Mutating a minibinder against ribosomal protein bL17

The starting design is a helical minibinder of 69 residues: GDEIEEVLDEDQKEFLKMLDELHEEYPEAKKNGMTDEEVKAAWLELAKERGVPEEYNEQIGYFVALLNQ

Its target is the large ribosomal subunit protein bL17 from Bacillota: MPGYRKLGRSSDQRKALLRNQVTNLLWHGRIETTEARAKEVRGIAEKLITLAVKEYDKSVKVTKEINNEKGQTVTMEVTNDMPSKLHARRQMMAYLYDMKAPREEDETKKEYAERKREVKHPLIEKMFDEYGPKYRERNDNQTSGGGYTRILKKGPRRGDGAETVIIELI

Computed backbone of the complex, before any changes:
């Protein structure tokens, strides 16, 4: 019964490639690909940025009391997502691959592991912390809402002559 | 506007559905004394039962930690 889904393995590979390209565009800000692929990447990347534009500021800050190492009660401020932002976060988790910051040259394995533990999905945080505010401000400053990406033609590549482009975030 | 759900495949939709359920059930699990590790383990087993790809296992752990805030 469900086995016919597995017989579509080439479709699964195409989806994985597309997912990876969207992830890399949002993480690095630009990628090089074919024109046809860039148009597919654009559609999905802009939907994800739209989620961030809509939801990035829908959090509440609450104060909670914790005990420090010395047994003293101290307060800390934590940020809780409102339900619609948490839903947007889940949608991003379903599509985007997790990107990990590279280990720094003089960073020990222990220090790197602790840094990775502190920021567990840095691309999603980048979506809300960087792209949300940036593109909402841009939308507010424009009379017509535009896309968040642009495609720059590089011309046909050697070999098969496929049209190559750079797609990048504006 | 445009909903990302229209571009999700069936595995991604099942994962999203499972995270929605985890969000709804997490408060009761904690009230009943489950640790975050026990919640994570239970939901990793549920992911296997539902055929959710193993690539999402780290994301389940991330989401449990997020709910604990």
């Amino acid at each position: 019964m469900p086995g016919y889904r597995k017989l579509g393995r080439s479709s699964d590979q195409r989806k994985a490639l597309l997912r990876n390209q969207v992830t890399n565009l949002l993480w690095h800000g630009r990628i090089e690909t074919t024109e046809a692929r860039a148009k597919e990447v654009r559609g999905i990347a802009e939907k994800l940025i739209t989620l961030a534009v809509k939801e990035y500021d829908k959090s509440v800050k609450v104060t909670k009391e914790i005990n420090n190492e010395k047994g003293q009660t101290v307060t800390m401020e934590v940020t809780n997502d409102m339900p619609s932002k948490l839903h947007a976060r889940r949608q991003m988790m379903a599509y985007l691959y997790d990107m990990k910051a590279p280990r720094e040259e003089d960073e020990t394995k222990k220090e790197y592991a602790e840094r990775k533990r502190e920021v567990k999905h840095p691309l999603i945080e980048k979506m809300f912390d960087e792209y949300g505010p940036k593109y909402r401000e841009r939308n507010d400053n424009q009379t017509s809402g535009g896309g968040y990406t642009r495609i720059l033609k590089k011309g046909p590549r050697r070999g098969d002559g496929a049209e190559t482009v750079i797609i990048e975030l504006i | 506007g445009d909903e990302i759900e229209e571009v999700l495949d069936e595995d991604q939709k099942e994962f999203l559905k499972m995270l929605d359920e985890l969000h709804e059930e997490y408060p009761e699990a904690k009230k009943n004394g489950m640790t975050d590790e026990e919640v994570k383990a239970a939901w990793l087993e549920l992911a296997k039962e539902r055929g959710v790809p193993e690539e999402y296992n780290e994301q389940i752990g991330y989401f449990v930690a997020l709910l604990n805030q």

All structures and binding effects described here are computed predictions, not measurements.

The binder gathers three helices around the target helix that carries L86 to Y95. Binder I4, in helix 1, rests on target L48, L51 and Q91, and binder L8, in the following loop, covers target A94 and Y95. Helix 2 lays F15, L16, L19 and H23 along target L86, R90, Q91, M93 and A94, while its D20 pairs with target R90. From helix 4, binder Q59, Y62 and F63 meet target M93, and binder E55 forms a salt bridge with target R19. Each mutant is made from the best design so far, called the parent, and is compared with it.

1. What does F15Y, in helix 2, do to the starting design? Prediction: It is strongly damaging. Binder F15 lies against target M93 and A94, whereas the mutant cannot be placed reliably on the target. Tyrosine adds only a hydroxyl, so a likely explanation is that this nonpolar patch offers the group neither room nor a hydrogen-bond partner. F15 stays.

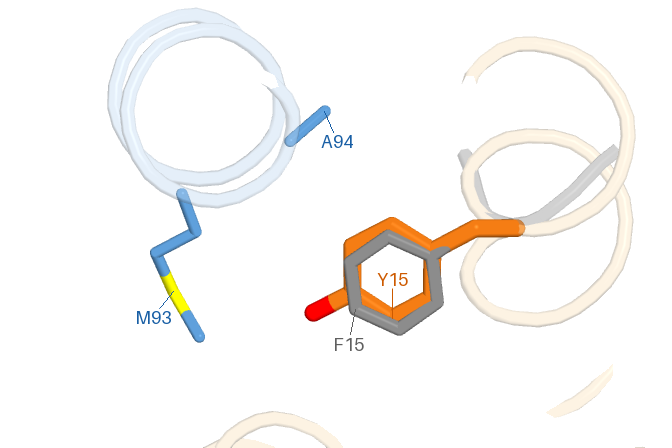
F15Y beside target M93 and A94, with the old side chain in gray, the new one in orange and the target's residues in blue. These views use one predicted model apiece and draw its polar contacts as dashes; a bond that most other predictions lack is treated as absent in the text.

2. How does L19Q, one turn along the same helix, fare? Prediction: The mutation is damaging. Leucine touches both R90 and M93 of the target. Glutamine stays against R90 and hydrogen-bonds to it but leaves M93, and binder H23 loses target L86. Although the binder's C-terminal backbone gains hydrogen bonds to target K64 and N80, polar links seem a poor exchange for the nonpolar packing. The parent keeps L19.

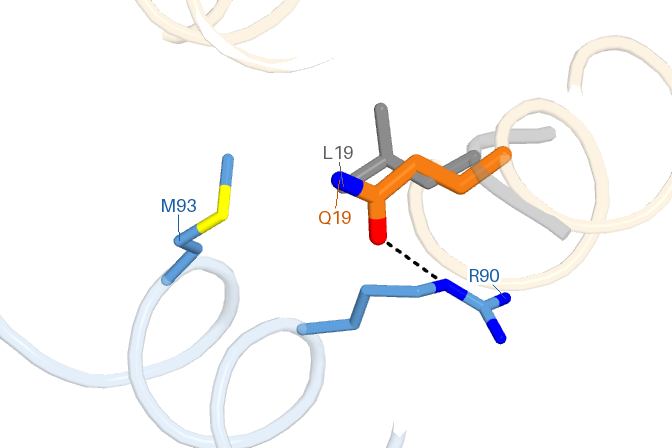
L19Q with target R90 and M93.

3. What follows from H23F, farther along helix 2? Prediction: This mutant is advantageous and becomes the parent. Histidine touches target L86 and hydrogen-bonds to target R90; phenylalanine gives up that bond and lies against both residues. A nonpolar ring probably suits the surface formed by leucine and the hydrocarbon stem of arginine. Other contacts shift too: binder L16 gains target A94, for example, while binder F15 loses target M93.

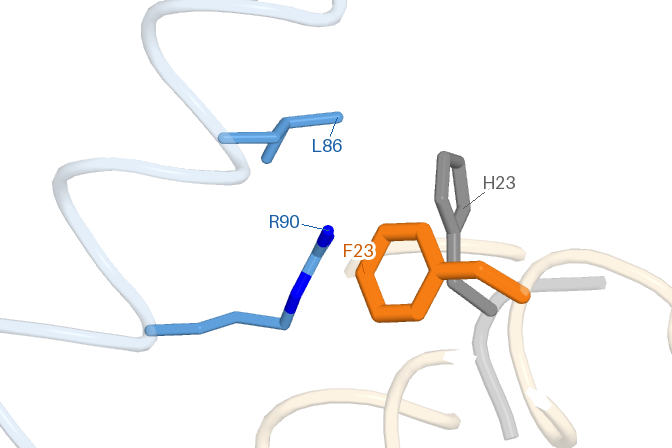
H23F with target L86 and R90.

4. What is the effect of L16A, in the middle of helix 2? Prediction: It is severely damaging. In the parent, binder L16 nestles against target R90, Q91 and A94; with alanine, no dependable binding arrangement emerges. A single methyl group presumably cannot fill the space that leucine occupies against the target helix. L16 is retained.

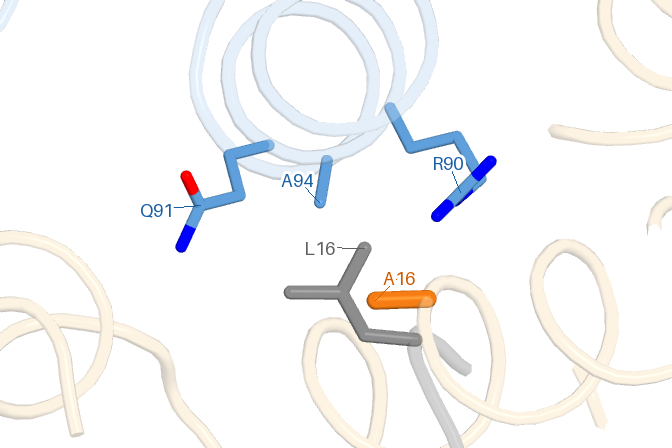
L16A with target R90, Q91 and A94.

5. How does V7M+L16N, which alters helices 1 and 2, compare with the parent? Prediction: The pair is strongly damaging and is dropped. Binder V7 touches target I44, and binder L16 spans target R90, Q91 and A94, but the mutant's position on the target is uncertain. Losing leucine is a plausible cause, since asparagine, like alanine, offers less nonpolar surface. V7M is not tested alone, however, so its share is unknown.

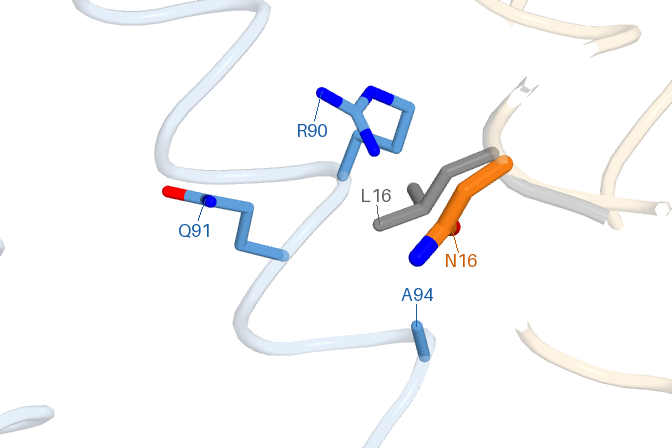
The L16N mutation of V7M+L16N, with target R90, Q91 and A94.

6. What happens with E3Y, near the start of helix 1? Prediction: The change is damaging, so E3 stays. The glutamate only grazes target K47, and tyrosine finds no lasting partner. Removing a negative charge near that lysine may cost some attraction, but such faint contact does little to explain the result.

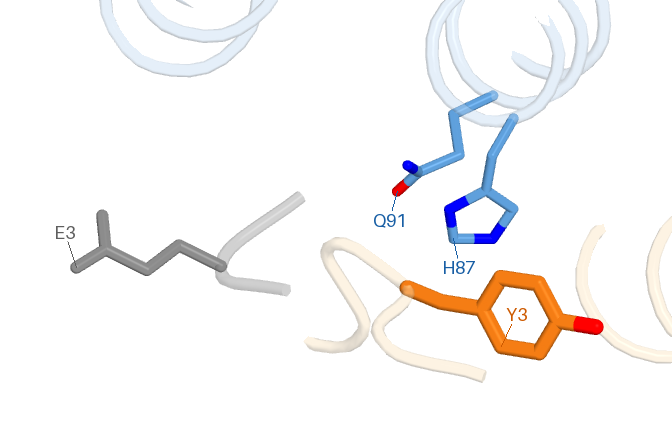
E3Y with target H87 and Q91, the parent binder overlaid on the mutant's pose.

7. What does D20N, in helix 2, bring? Prediction: It is advantageous, and the parent now carries D20N+H23F. The salt bridge to target R90 becomes a neutral hydrogen bond. In helix 1, binder D2 gains a hydrogen bond to target H87, the binder's E3 backbone gains one to target Q91, and binder E6 pairs with target K47. Meanwhile, binder Y56, E58 and Q59 lose hydrogen bonds. Target R90 apparently needs no countercharge here, and the benefit may come from the wider resettling.

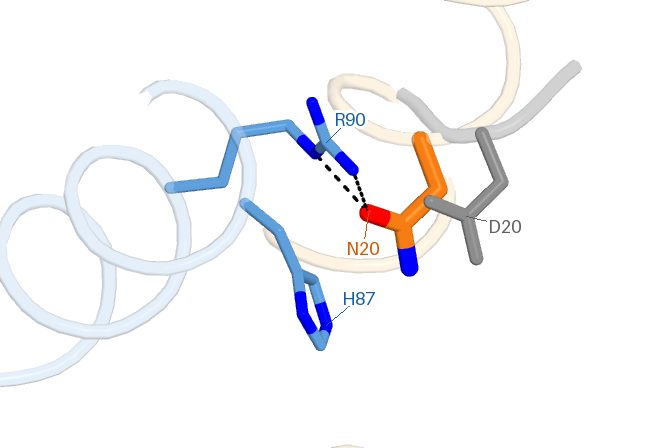
D20N with target H87 and R90.

8. How does the design respond to G61D, in helix 4? Prediction: The mutation is tolerated, with essentially no change. Neither glycine nor aspartate keeps in touch with the target, which fits a neutral result. A hydrogen bond appears between the binder's N68 backbone and target K64 without evident benefit, and the parent is unchanged.

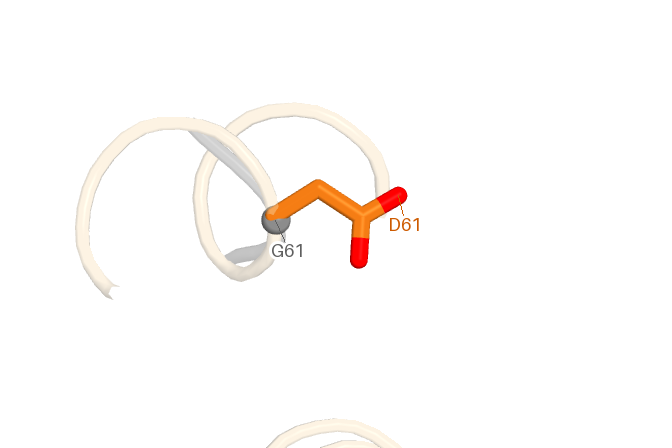
G61D, with no target residue near enough to be drawn.

9. What comes of P27S, in helix 2? Prediction: It is strongly damaging and is set aside. Binder P27 has no persistent contact with the target, yet the mutant yields no trustworthy complex, so the contacts offer no explanation. Proline restricts the backbone, and replacing it could affect the binder's own shape in this sequence, but that is conjecture.

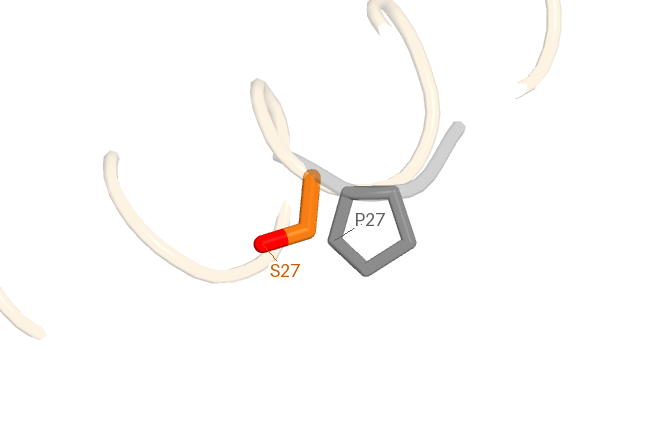
P27S overlaid on the parent's pose, with no target residue near enough to be drawn.

10. Where does Q59M, in helix 4, leave the design? Prediction: This mutation is severely damaging. Binder Q59 sits against target M93 and H121, and with methionine the binder has no well-defined placement. The two side chains are similar in length, which suggests that the polar amide matters, even though it makes no steady hydrogen bond to the target in this parent. Q59 stays.

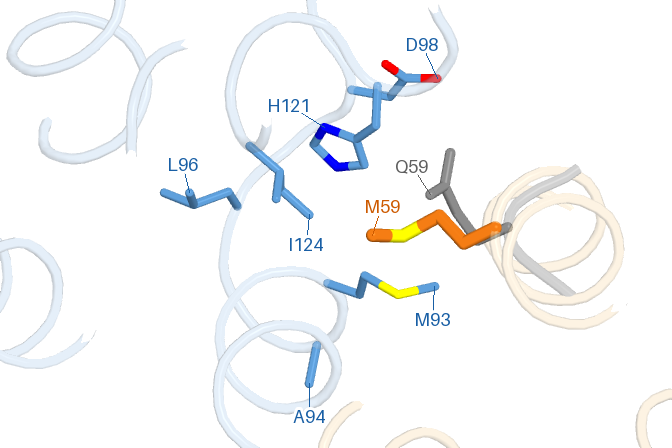
Q59M overlaid on the parent's pose, among target residues including M93, D98 and H121.

11. What happens when two earlier mutations are combined as P27S+G61D? Prediction: The combination is advantageous, and both mutations join the parent. Binder S27 still makes no lasting target contact, but binder D61 now lies against target K120, a favorable neighbor for an acid. Binder V7 gains target K47, binder D9 gains target K15, and binder Q59 recovers a hydrogen bond to the target's M93 backbone. The helix 1 links that came with D20N disappear. On the same parent, P27S alone is strongly damaging and G61D alone is neutral, so the gain belongs to the pair. The contacts do not reveal why they depend on each other.

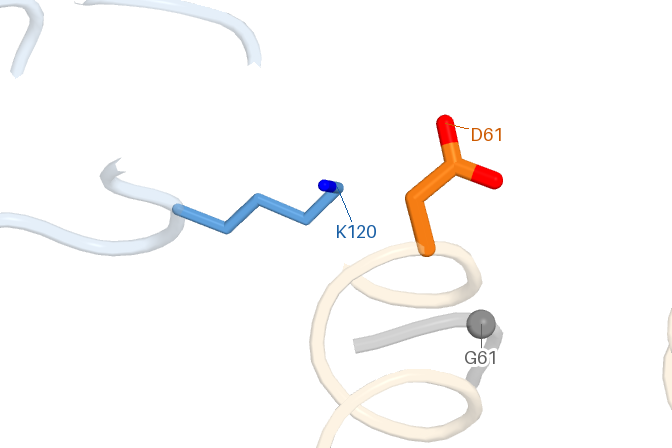
The G61D mutation of P27S+G61D, with target K120.

12. How does Q12Y, early in helix 2, turn out? Prediction: It is strongly damaging. Binder Q12 leans on target Y95 in the parent, while the mutant settles into no convincing position. A rigid aromatic ring may be too bulky this close to the target helix, where a flexible glutamine fits. The parent keeps Q12.

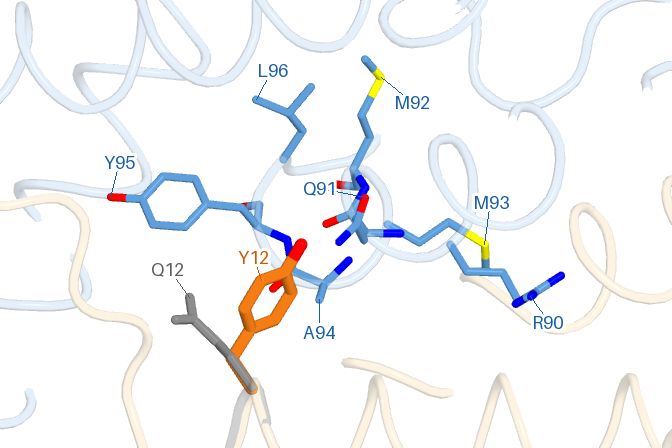
Q12Y overlaid on the parent's pose, with target residues R90 through L96.

13. What results from L8F+N68Q, in the first loop and at the end of helix 4? Prediction: The pair is tolerated but brings no gain and is not kept. Binder F8 preserves leucine's contacts with target A94 and Y95 and adds target Q91, suggesting room for a phenyl ring. Binder position 68 stays clear of the target with either side chain. Its neighbor Q69 gains a hydrogen bond to target D81 but loses packing against target N80 and L86, so gains and losses may cancel.

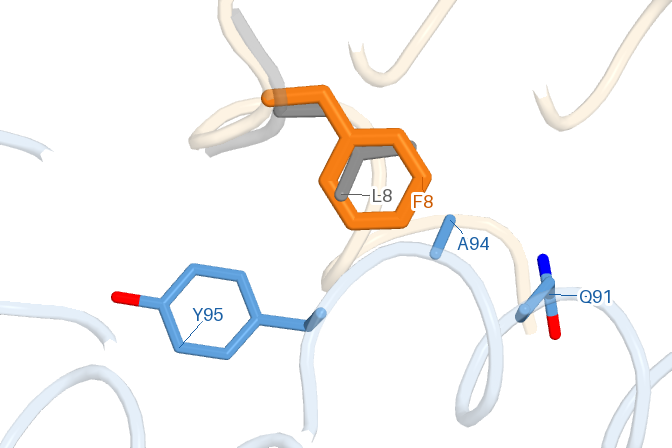
The L8F mutation of L8F+N68Q, with target Q91, A94 and Y95.

14. What does Q59Y do in helix 4? Prediction: The effect is severely damaging. In this parent, binder Q59 touches target M93 and H121 and hydrogen-bonds to both, to M93 through its backbone. The tyrosine mutant cannot be docked with any certainty. Taken with Q59M, this suggests a site that needs both glutamine's slim shape and its amide. Q59 again stays.

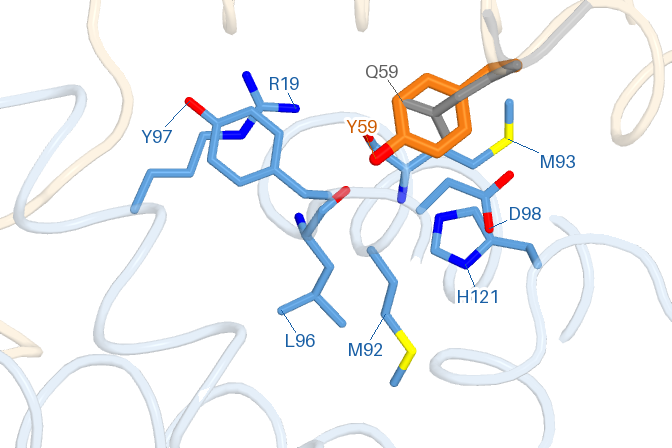
Q59Y overlaid on the parent's pose, among target residues including R19, M93 and H121.

15. How does I4F, in helix 1, compare? Prediction: It is tolerated, coming out about level with the parent. Phenylalanine keeps isoleucine's contacts with target L48 and Q91 and also reaches target Y95, while binder V7 loses target K47. The patch seems to accept a larger hydrophobic group without rewarding it, and I4 remains.

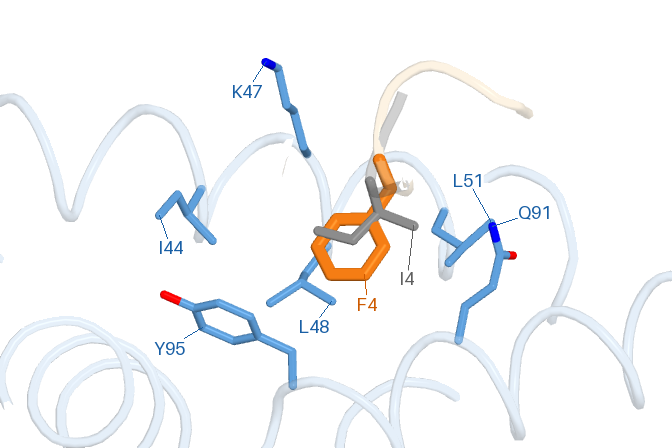
I4F among target residues including L48, Q91 and Y95.

16. What is the outcome of Y56R, in helix 4? Prediction: The mutation is tolerated, with little net effect. Binder Y56 rests on target R19. Arginine puts a positive charge near that target arginine, but it also touches target A94 and hydrogen-bonds to the target backbone at M93 and A94. Repulsion and new bonds plausibly offset each other. Y56 is retained.

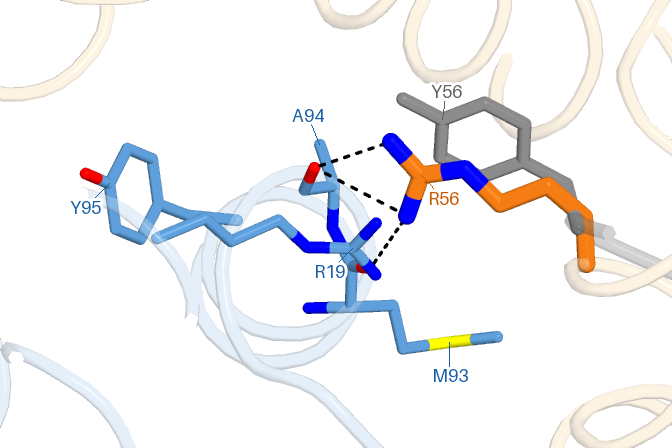
Y56R with target R19, M93, A94 and Y95.

17. How does E58I, also in helix 4, fare? Prediction: It is tolerated and makes no clear difference. Binder E58 only brushes target D98, and isoleucine holds no stable contact. The position appears too peripheral in this parent for the removal of a like charge to count. E58 stays.

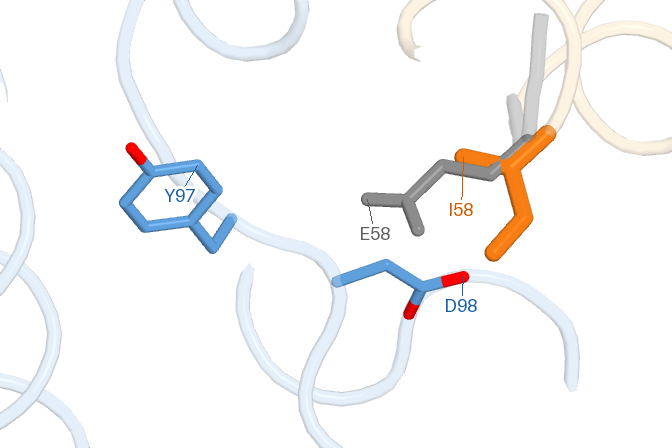
E58I with target Y97 and D98.

18. What follows from L8W, in the loop after helix 1? Prediction: It is strongly damaging, and L8 stays. Tryptophan keeps leucine's contacts with target A94 and Y95 and adds target Q91, just as phenylalanine does in the tolerated L8F+N68Q. Both mutants also separate binder Q69 from target L86, so the contacts do not explain the loss. The larger ring may strain the loop or fit the surface less well.

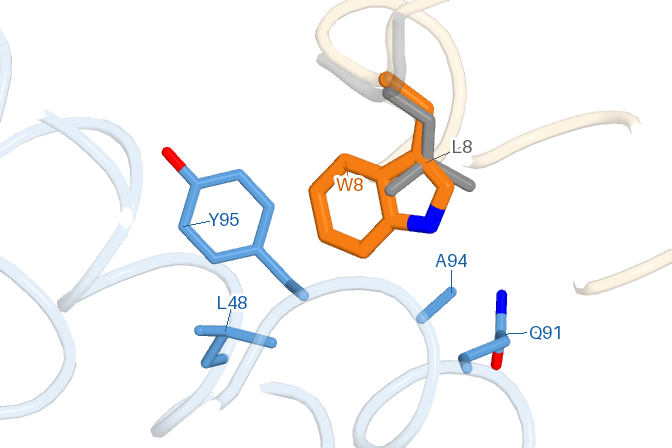
L8W with target L48, Q91, A94 and Y95.

The best design overall is mutant 11, which carries D20N+H23F+P27S+G61D: GDEIEEVLDEDQKEFLKMLNELFEEYSEAKKNGMTDEEVKAAWLELAKERGVPEEYNEQIDYFVALLNQ

It is predicted to be far better than the starting design, and its interface is modelled with confidence.

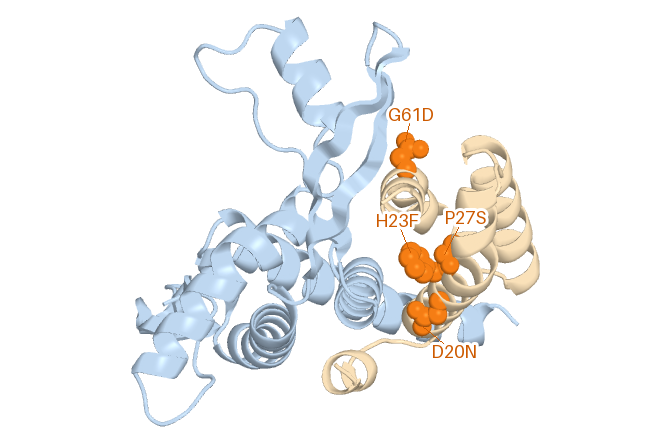
The whole final complex, with the target in pale blue, the binder in pale orange and the side chains that differ from the start as orange spheres.

The predictions favor a binder that covers target L86, R90, M93 and A94 with a nonpolar stripe on helix 2: phenylalanine at binder positions 15 and 23, and leucine at 16 and 19. Beside that stripe, they prefer asparagine to aspartate at binder position 20 as a partner for target R90. They also favor glutamine at binder position 12, against target Y95, and at 59, where it hydrogen-bonds to target H121 and the M93 backbone. Binder S27 and D61 are favored only together. Binder E55, Y62 and L66 also contribute contacts, including those with target R19, H121 and R89, but no mutant tests them.

There is more latitude toward the edges, where I4F, L8F+N68Q, Y56R and E58I are predicted to be tolerated without benefit, though glutamate is preferred to tyrosine at binder position 3. The predictions argue against adding polarity at binder positions 15 or 19, shortening L16, replacing Q59 with methionine or tyrosine, and placing tyrosine at 12 or tryptophan at 8. Overall, they favor closely fitting nonpolar side chains along the target helix, flanked by neutral amides.